# Fitting a Nanobody to a Streptomyces Hotdog Domain

The target is an A-factor biosynthesis hotdog domain-containing protein from unclassified Streptomyces, possibly one domain of a longer protein. The binder is a nanobody, a single antibody domain that usually grips its target with three loops, CDR1, CDR2 and CDR3. Every structure and every binding outcome here is a model's prediction, not a measurement, so experiments could disagree.

Target sequence: MDPADLRHPFLFDHETDHVPGMALLEAARQAVALRSAGRLVRPLGGRMTASHFTEHAPPAVVESAAYGRTAVFRFRQGGVVTAGGVLRYQ

Starting design: QVQLVESGGGLVQAGGSLRLSCAASGSIRSIDLAGWYRQAPGKQRELVATITDSGSTDYADSVKGRFTISRDNAKNTVYLQMNSLKPEDTAVYYCRHFVDTEEGFGDYWGQGTQVTVSS

Predicted starting complex, target first:
Amino acid sequence: MDPADLRHPFLFDHETDHVPGMALLEAARQAVALRSAGRLVRPLGGRMTASHFTEHAPPAVVESAAYGRTAVFRFRQGGVVTAGGVLRYQ
Amino acid sequence: QVQLVESGGGLVQAGGSLRLSCAASGSIRSIDLAGWYRQAPGKQRELVATITDSGSTDYADSVKGRFTISRDNAKNTVYLQMNSLKPEDTAVYYCRHFVDTEEGFGDYWGQGTQVTVSS
């Protein structure tokens, strides 16, 4: 399922060229839910920034940690962090 | 390999202040999330404060207005300024960091520093 599109003007392109920002954000949400064993499922808010486009290949890896009601996430592709952000929970 | 070392704990009278430091050493690209936890005897470890790489903070309700987390990225050091200390703040304090290293991200704990607040 594709989350709502977060395309920036510089990232506006056909959806097949790069992974959309909303897809990355949804993957981050799911990664935190999984790693917290279902404790952190529905964030109240979040923020994401990107230093690079995240390509469809090679597969990007999401890394995350949650301390209390704050989670951070980072996408790494080819050894480079391409995007990351924070999620806030209740 | 990353190591976190807490310092600054000790014995202090109620109403006093202490500043804890958590110095990180090793192969560190960045500290992306940092936190202070505490554990009093017979209780579960609890989160006290967090700070992100952008400087955004969050605090436990029991310490809001009294404790301030901060960081100095040039020194790879995270601080906890603790003011208006109460006997209820007596605990072992641990720092915890989510760190980007050359081998990937890691989640590290310090060994803890004792804070004792007397009446």

Residues are counted straight along each chain, not by an antibody scheme.

## How the starting design sits

The binder lies against strands of the target, with the target's Y67 touched from several sides. Binder residues L33 (CDR1), T50 (CDR2) and R96, F98 and D107 (CDR3) all contact Y67 or its neighbours. Around them are charged pairs: the binder's D32 and D53 with the target's R74, D58 with R69, and D100 with R76. F105, late in CDR3, packs on the target's E63, R74, R76 and V81.

Each trial below changes two binder residues in the working design, which is replaced only when a variant is predicted to bind better.

## Trial 1: D58A and F98G

Problem: Does combining D58A in CDR2 with F98G in CDR3 cost us anything in binding to the target?

Solution: Yes, a large loss of binding is predicted, and the starting design remains the working design. D58 packs on the target's R69 and forms a salt bridge with it; A58 only grazes T70. F98 packs on E63, S64, A65 and V72, whereas G98 keeps just its backbone hydrogen bond to Y67. A likely reason is that both replacements are too small to fill the space left behind.

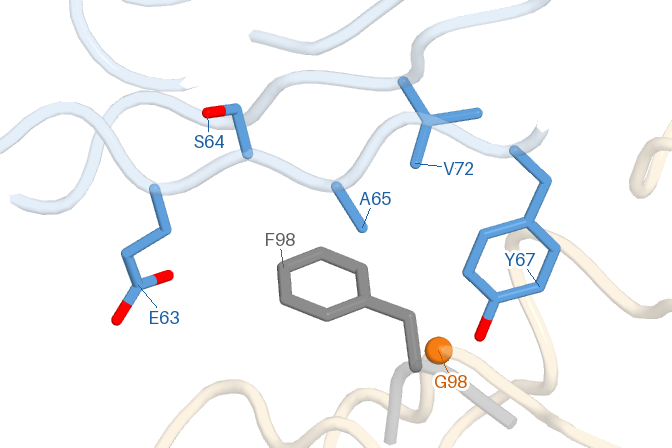
Close-up of F98G, with the old side chain in gray, the new one in orange and the target's E63, S64, A65, Y67 and V72 in blue. Each close-up shows one of several predicted models, with close polar atoms joined by dashes; the text counts only contacts that most of the models share.

## Trial 2: D58L and F98M

Problem: Would the variant with D58L and F98M, at the same two positions, bind the target less well than the working design?

Solution: Yes, much less well, by prediction, so the working design is unchanged. The model gives no reliable placement for this variant, and its new contacts cannot be read. One loss is certain: uncharged leucine cannot replace the salt bridge from D58 to the target's R69. How much M98 contributes remains open.

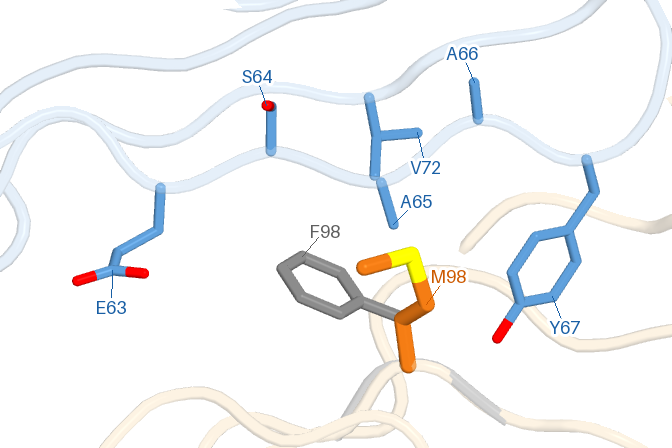
Close-up of F98M, the variant laid onto the earlier design's pose, with the target's E63, S64, A65, A66, Y67 and V72.

## Trial 3: E102Y and E103Y

Problem: In terms of binding, is the variant with E102Y and E103Y, side by side in CDR3, an improvement or a regression?

Solution: Neither; it is predicted to perform on par, and the working design is kept. Neither glutamate has a steady contact with the target, and neither tyrosine finds one. The salt bridge from the binder's D100 to the target's R76 disappears, but so does the nearby like-charge clash between R29 and R76. These changes may roughly cancel.

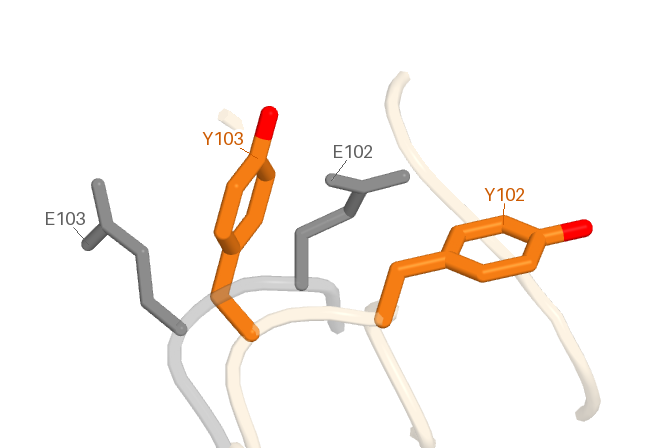
Close-up of E102Y and E103Y, with no target residue close enough to be drawn.

## Trial 4: T52I and R96L

Problem: Characterise the effect on binding of T52I in CDR2 together with R96L in CDR3.

Solution: Unfavourable: binding is predicted to suffer badly, and the mutations are dropped. T52 grazes the target's T70, V72 and V86; I52 packs on R88 instead. L96 still packs on Y67, as R96 does. The whole pose shifts, and D32 loses both its packing and its salt bridge with R74, while D53 pairs with R47. Losing D32's charge pairing may contribute, though the two mutations cannot be separated.

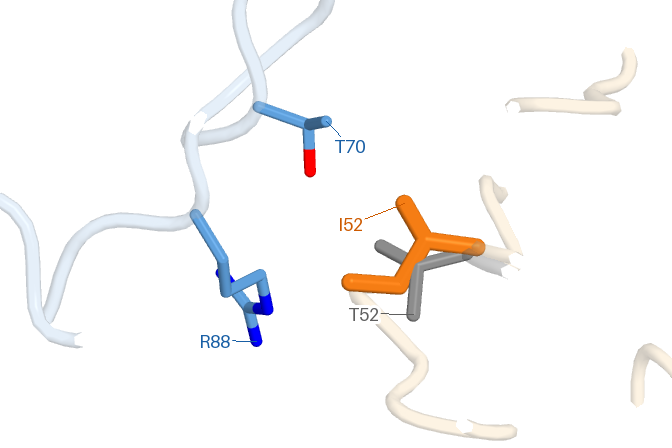
Close-up of T52I, the old binder laid onto the new pose, with the target's T70 and R88.

## Trial 5: L33M and G104V

Problem: Does binding survive L33M in CDR1 and G104V in CDR3 intact?

Solution: No, it is predicted to weaken greatly, so the working design stands. L33 packs on the target's A65, Y67 and V72; M33 keeps Y67 and V72 but exchanges A65 for T70. V104 merely brushes R76, where G104 has no steady contact. D58 stops packing on R69, yet D53 gains a salt bridge with R47. The contacts do not account for so large a fall.

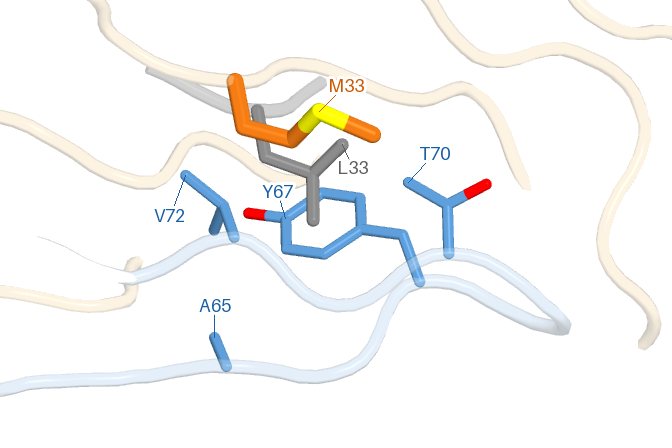
Close-up of L33M, with the target's A65, Y67, T70 and V72.

## Trial 6: L33K and T57I

Problem: Predict the outcome of L33K in CDR1 and T57I in CDR2 on complex formation with the target.

Solution: Complex formation is predicted to be strongly disfavoured, and neither mutation is carried forward. No trustworthy pose emerges, so new contacts cannot be described. L33 sits against the target's A65, Y67 and V72, while T57 has no steady contact. A plausible reason is that lysine brings a positive charge into a largely nonpolar patch.

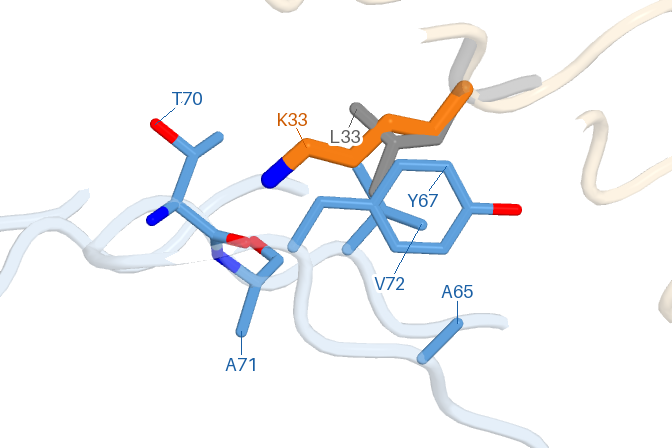
Close-up of L33K, the variant laid onto the earlier design's pose, with the target's A65, Y67, T70, A71 and V72.

## Trial 7: D32Y and F105L

Problem: Does pairing D32Y in CDR1 with F105L in CDR3 cost us anything in binding?

Solution: Yes, a plain loss is predicted, and the working design does not change. Y32 still packs on the target's R74 and gains a hydrogen bond to R76, but gives up D32's salt bridge. L105 keeps only E63 of the four residues F105 packs on, losing R74, R76 and V81. Leucine's smaller, non-aromatic side chain may cover less of this surface.

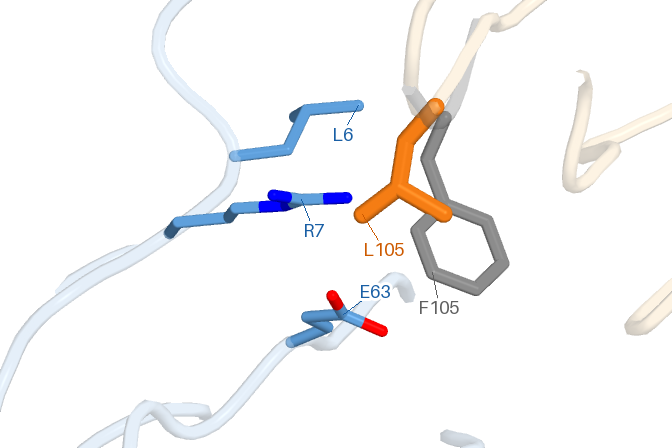
Close-up of F105L, the old binder laid onto the new pose, with the target's L6, R7 and E63.

## Trial 8: T50I and D100Y

Problem: Would the variant with T50I in CDR2 and D100Y in CDR3 bind the target less well than the working design?

Solution: No, about as well, according to the prediction; the working design is retained. I50 packs on the target's Y67 just as T50 does. D100 gives up its salt bridge with R76, and Y100 packs on T49 and S51. The pose shifts: D32 leaves R74, while D53 pairs with R47. New packing may offset the lost charge pairs.

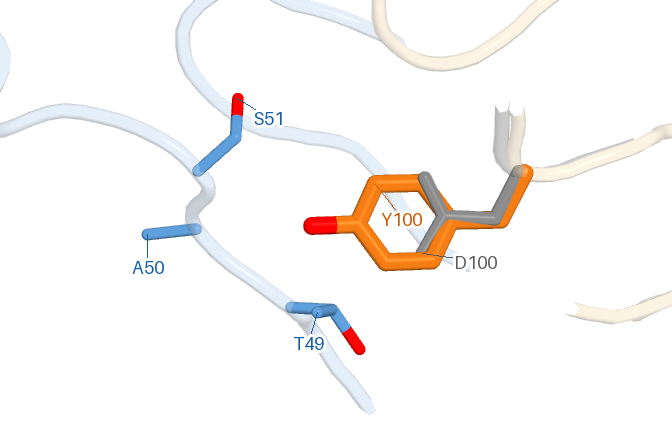
Close-up of D100Y, the old binder laid onto the new pose, with the target's T49, A50 and S51.

## Trial 9: D32Y and D58E

Problem: In terms of binding, is the variant with D32Y in CDR1 and D58E in CDR2 an improvement or a regression?

Solution: An improvement, by prediction, and both mutations enter the working design. The pose shifts. Y32 now packs on the target's R47, G85 and V86 and hydrogen-bonds to R47 and T49, replacing D32's contacts with R74. E58 packs on G68 and R69, and its side chain hydrogen-bonds to R69's backbone, in place of D58's salt bridge. The longer glutamate may help it reach there. The gain belongs to the pair; neither mutation is isolated.

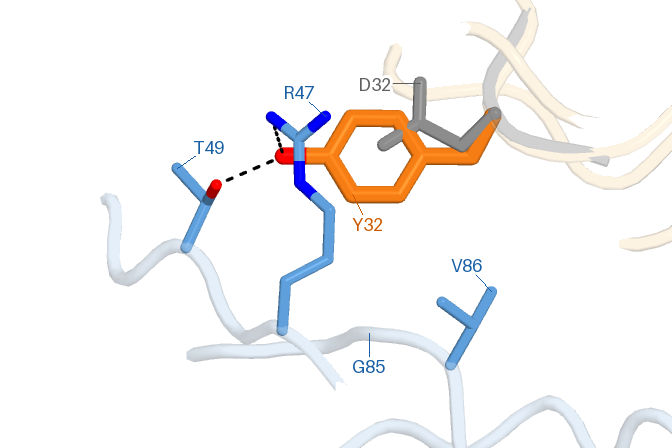
Close-up of D32Y, the old binder laid onto the new pose, with the target's R47, T49, G85 and V86.

## Trial 10: E58D and F105Y

Problem: Characterise the effect of E58D in CDR2 and F105Y in CDR3 on binding to the target.

Solution: Unfavourable: a large drop is predicted, and the working design keeps E58 and F105. D58 restores a salt bridge with the target's R69 but loses the hydrogen bond to its backbone. In the current pose, F105 packs on T49, R74, A83 and G84; Y105 instead packs on E63 and hydrogen-bonds to R76. The pose shifts and Y32 loses R47 and T49. Tyrosine's added polar group may favour the different setting, but the mutations came together.

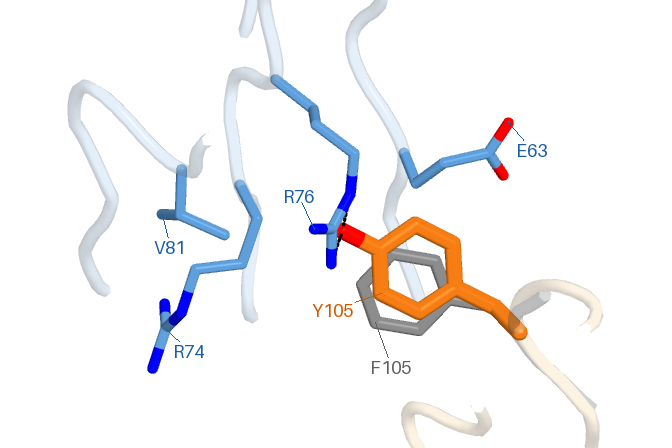
Close-up of F105Y, the old binder laid onto the new pose, with the target's E63, R74, R76 and V81.

## Trial 11: D53F and G106P

Problem: Does binding survive D53F in CDR2 and G106P in CDR3 intact?

Solution: No, a plain weakening is predicted, so both are left out. D53 makes a salt bridge with the target's R47; F53 packs on R47 and V86 instead. P106 grazes R74 much as G106 does, but neighbouring H97 loses its backbone hydrogen bond to Y67. Phenylalanine gains packing but has no charge to pair with R47, which may be part of the cost.

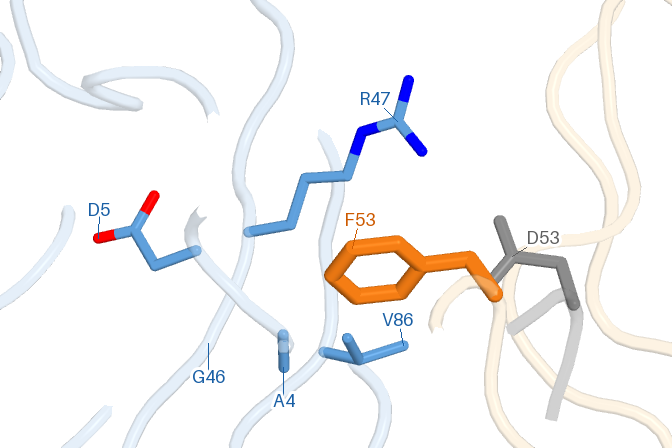
Close-up of D53F, with the target's A4, D5, G46, R47 and V86.

## Trial 12: G35S and D107L

Problem: Predict the outcome of G35S, at the CDR1 position, and D107L in CDR3 on complex formation.

Solution: Complex formation is predicted to be strongly disfavoured, and the working design persists. S35 brushes the target's Y67 as G35 does. D107 both packs on Y67 and hydrogen-bonds to it; L107 only packs, since its side chain cannot hydrogen-bond. That loss may matter, though H97's backbone hydrogen bond to Y67 and T50's packing there vanish too.

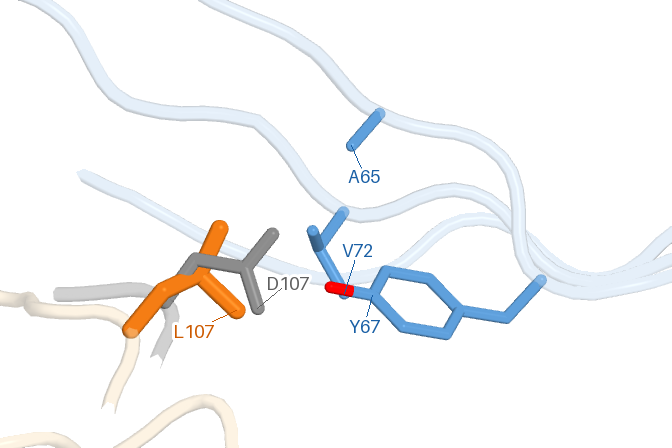
Close-up of D107L, with the target's A65, Y67 and V72.

## Trial 13: G35M and F105E

Problem: Does G35M in CDR1, with F105E in CDR3, cost us anything in binding?

Solution: Yes, a heavy loss is predicted, and the working design is untouched. The variant has no dependable pose. G35 lightly touches the target's Y67, while F105 packs on T49, R74, A83 and G84 and hydrogen-bonds to R74 through its backbone. Glutamate might be expected to like R74, but its charge may suit the nonpolar part of this surface poorly.

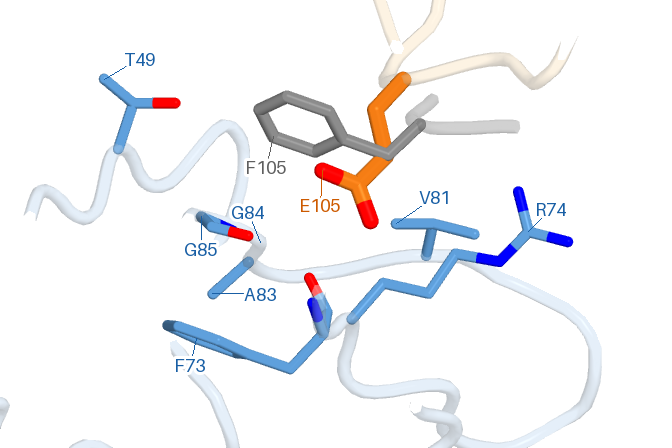
Close-up of F105E, with the target's T49, F73, R74, V81, A83, G84 and G85.

## Trial 14: Y32W and L33V

Problem: Would the variant with the neighbouring CDR1 mutations Y32W and L33V bind the target less well than the working design?

Solution: No, it is predicted to bind better, and both mutations are carried forward. Y32 packs on the target's R47, G85 and V86 and hydrogen-bonds to R47 and T49. W32 gives up those hydrogen bonds but packs on R47, M48, T49, G85 and V86. V33 keeps Y67 and V72 while losing T70. Tryptophan's larger aromatic surface may explain the broader packing, but the gain cannot be divided between the two.

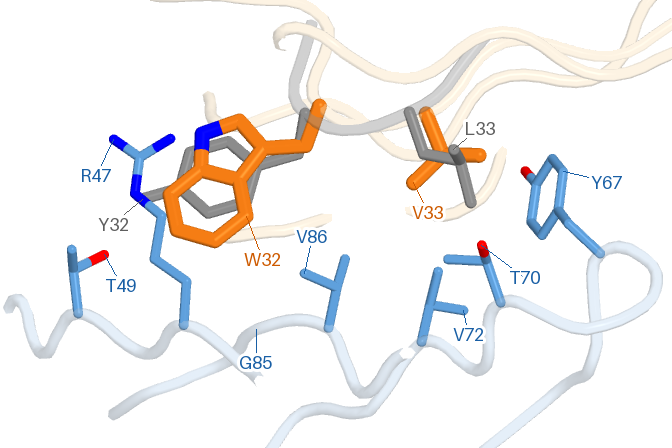
Close-up of Y32W and L33V, with the target's R47, T49, Y67, T70, V72, G85 and V86.

## Trial 15: G35L and F105W

Problem: In terms of binding, is the variant with G35L in CDR1 and F105W in CDR3 an improvement or a regression?

Solution: A regression, and a large one by prediction; the working design holds. L35 packs on the target's Y67, which G35 barely meets. W105 packs on M1, R74 and G84, but loses A83 and F105's backbone hydrogen bond to R74. The pose shifts, and E58 lets go of R69. The added bulk at both positions may force this rearrangement.

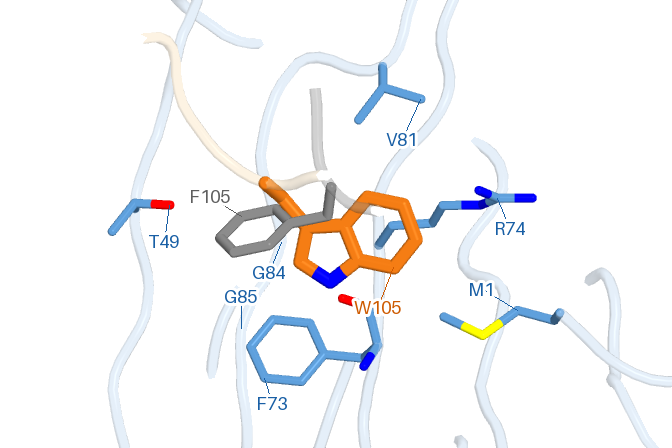
Close-up of F105W, with the target's M1, T49, F73, R74, V81, G84 and G85.

## Trial 16: E58Y and R96W

Problem: Characterise the effect on binding of E58Y in CDR2 combined with R96W in CDR3.

Solution: Unfavourable: binding is predicted to suffer severely, and the mutations are rejected. The new pose is too uncertain to interpret. In the working design, E58 packs on the target's G68 and R69, with a salt bridge to R69 and a hydrogen bond to its backbone; R96 packs on Y67. Tyrosine lacks the negative charge for that salt bridge, a likely part of the loss.

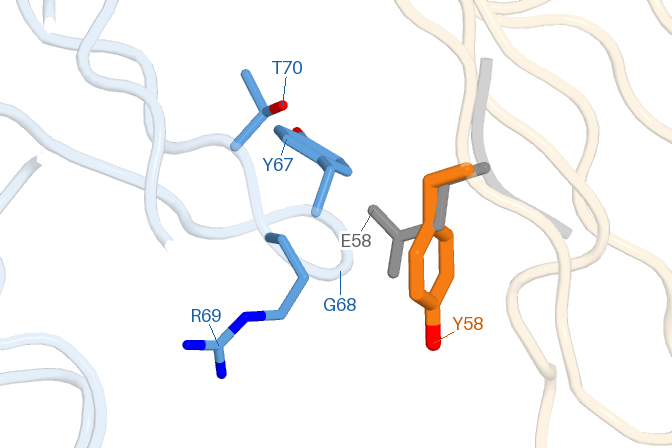
Close-up of E58Y, with the target's Y67, G68, R69 and T70.

## Trial 17: W32Y and R96M

Problem: Does binding survive W32Y in CDR1 and R96M in CDR3 intact?

Solution: No, it is predicted to weaken greatly, so W32 and R96 stay. Y32 packs on the target's R47, G85 and V86 and hydrogen-bonds to T49, but no longer reaches M48. M96 still packs on Y67. Elsewhere, E58 loses its salt bridge with R69 and H97 its backbone hydrogen bond to Y67. The smaller tyrosine may account for some lost packing; the contacts at position 96 explain nothing.

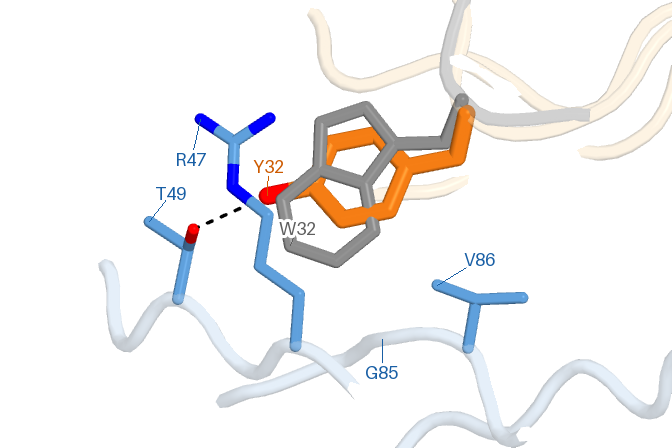
Close-up of W32Y, the old binder laid onto the new pose, with the target's R47, T49, G85 and V86.

## Trial 18: W32L and F105P

Problem: Predict the outcome of W32L in CDR1 and F105P in CDR3 on complex formation with the target.

Solution: Complex formation is predicted to be plainly disfavoured, and the working design is kept. L32 only skims the target's R47 and V86, far short of W32's broad packing. P105 retains the backbone hydrogen bond to R74 and packs on T49, V81, A83 and G84, but not on R74's side chain. Leucine's smaller, non-aromatic side chain probably explains the thinner contact at position 32.

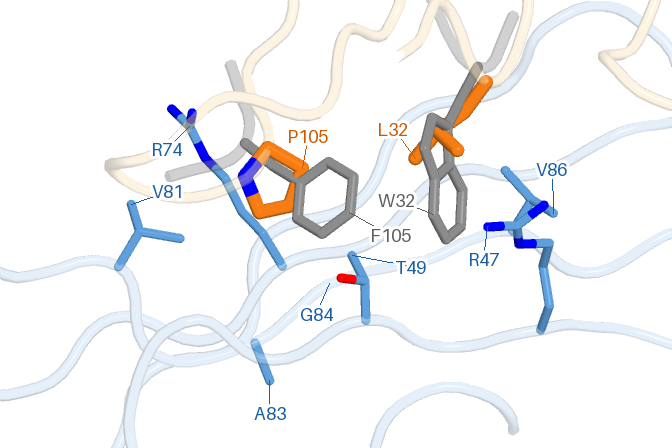
Close-up of F105P and W32L, with the target's R47, T49, R74, V81, A83, G84 and V86.

## The overall best design

The best design is the one reached in trial 14. It differs from the start by D32W, L33V and D58E, and is predicted to bind better than the start.

Final design: QVQLVESGGGLVQAGGSLRLSCAASGSIRSIWVAGWYRQAPGKQRELVATITDSGSTEYADSVKGRFTISRDNAKNTVYLQMNSLKPEDTAVYYCRHFVDTEEGFGDYWGQGTQVTVSS

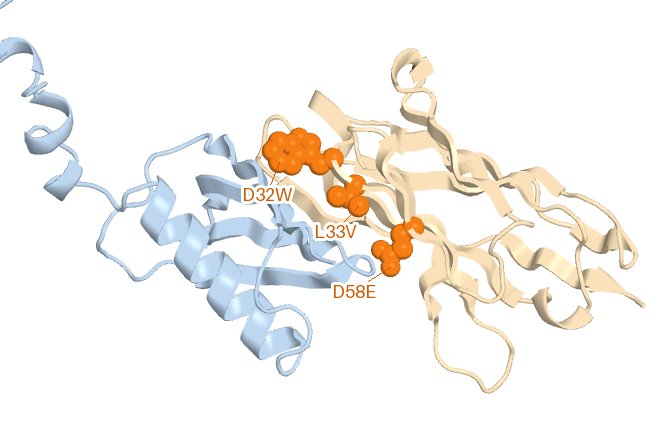
The whole final complex, with the target in pale blue, the binder in pale orange and the side chains that differ from the start as orange spheres.

## What this target wants from a binder

The predictions favor a large aromatic side chain at position 32, spread over the target's R47, M48, T49, G85 and V86. Tryptophan sits in the best design, and tyrosine in the earlier improvement; leucine makes little contact. Beside it, position 33 favors a compact nonpolar residue against Y67 and V72. Valine appears in the best design, while the variants with methionine or lysine do poorly.

At position 58, glutamate is favored: it can engage both the charge and the backbone of the target's R69. Aspartate serves in the starting pose, but the variant returning to it later falls back. Alanine, leucine and tyrosine also appear only in losing variants. An acid at position 53 is worth keeping to pair with R47.

In CDR3, the predictions favor keeping R96, F98, F105 and D107. Every variant that changes one of them loses, including those placing leucine, tyrosine, glutamate, tryptophan or proline at 105. Being aromatic is therefore not enough there. G35 also looks best left alone, since serine, methionine and leucine all accompany large losses. Positions 102 and 103 seem tolerant, as does the pair T50I and D100Y.

These lessons carry a caution: every trial changes two residues, so the blame or credit for any one of them is provisional. What the predictions disfavor most consistently is disturbing the contacts around Y67, leaving R69 without an acidic partner, or swapping F105 for another residue.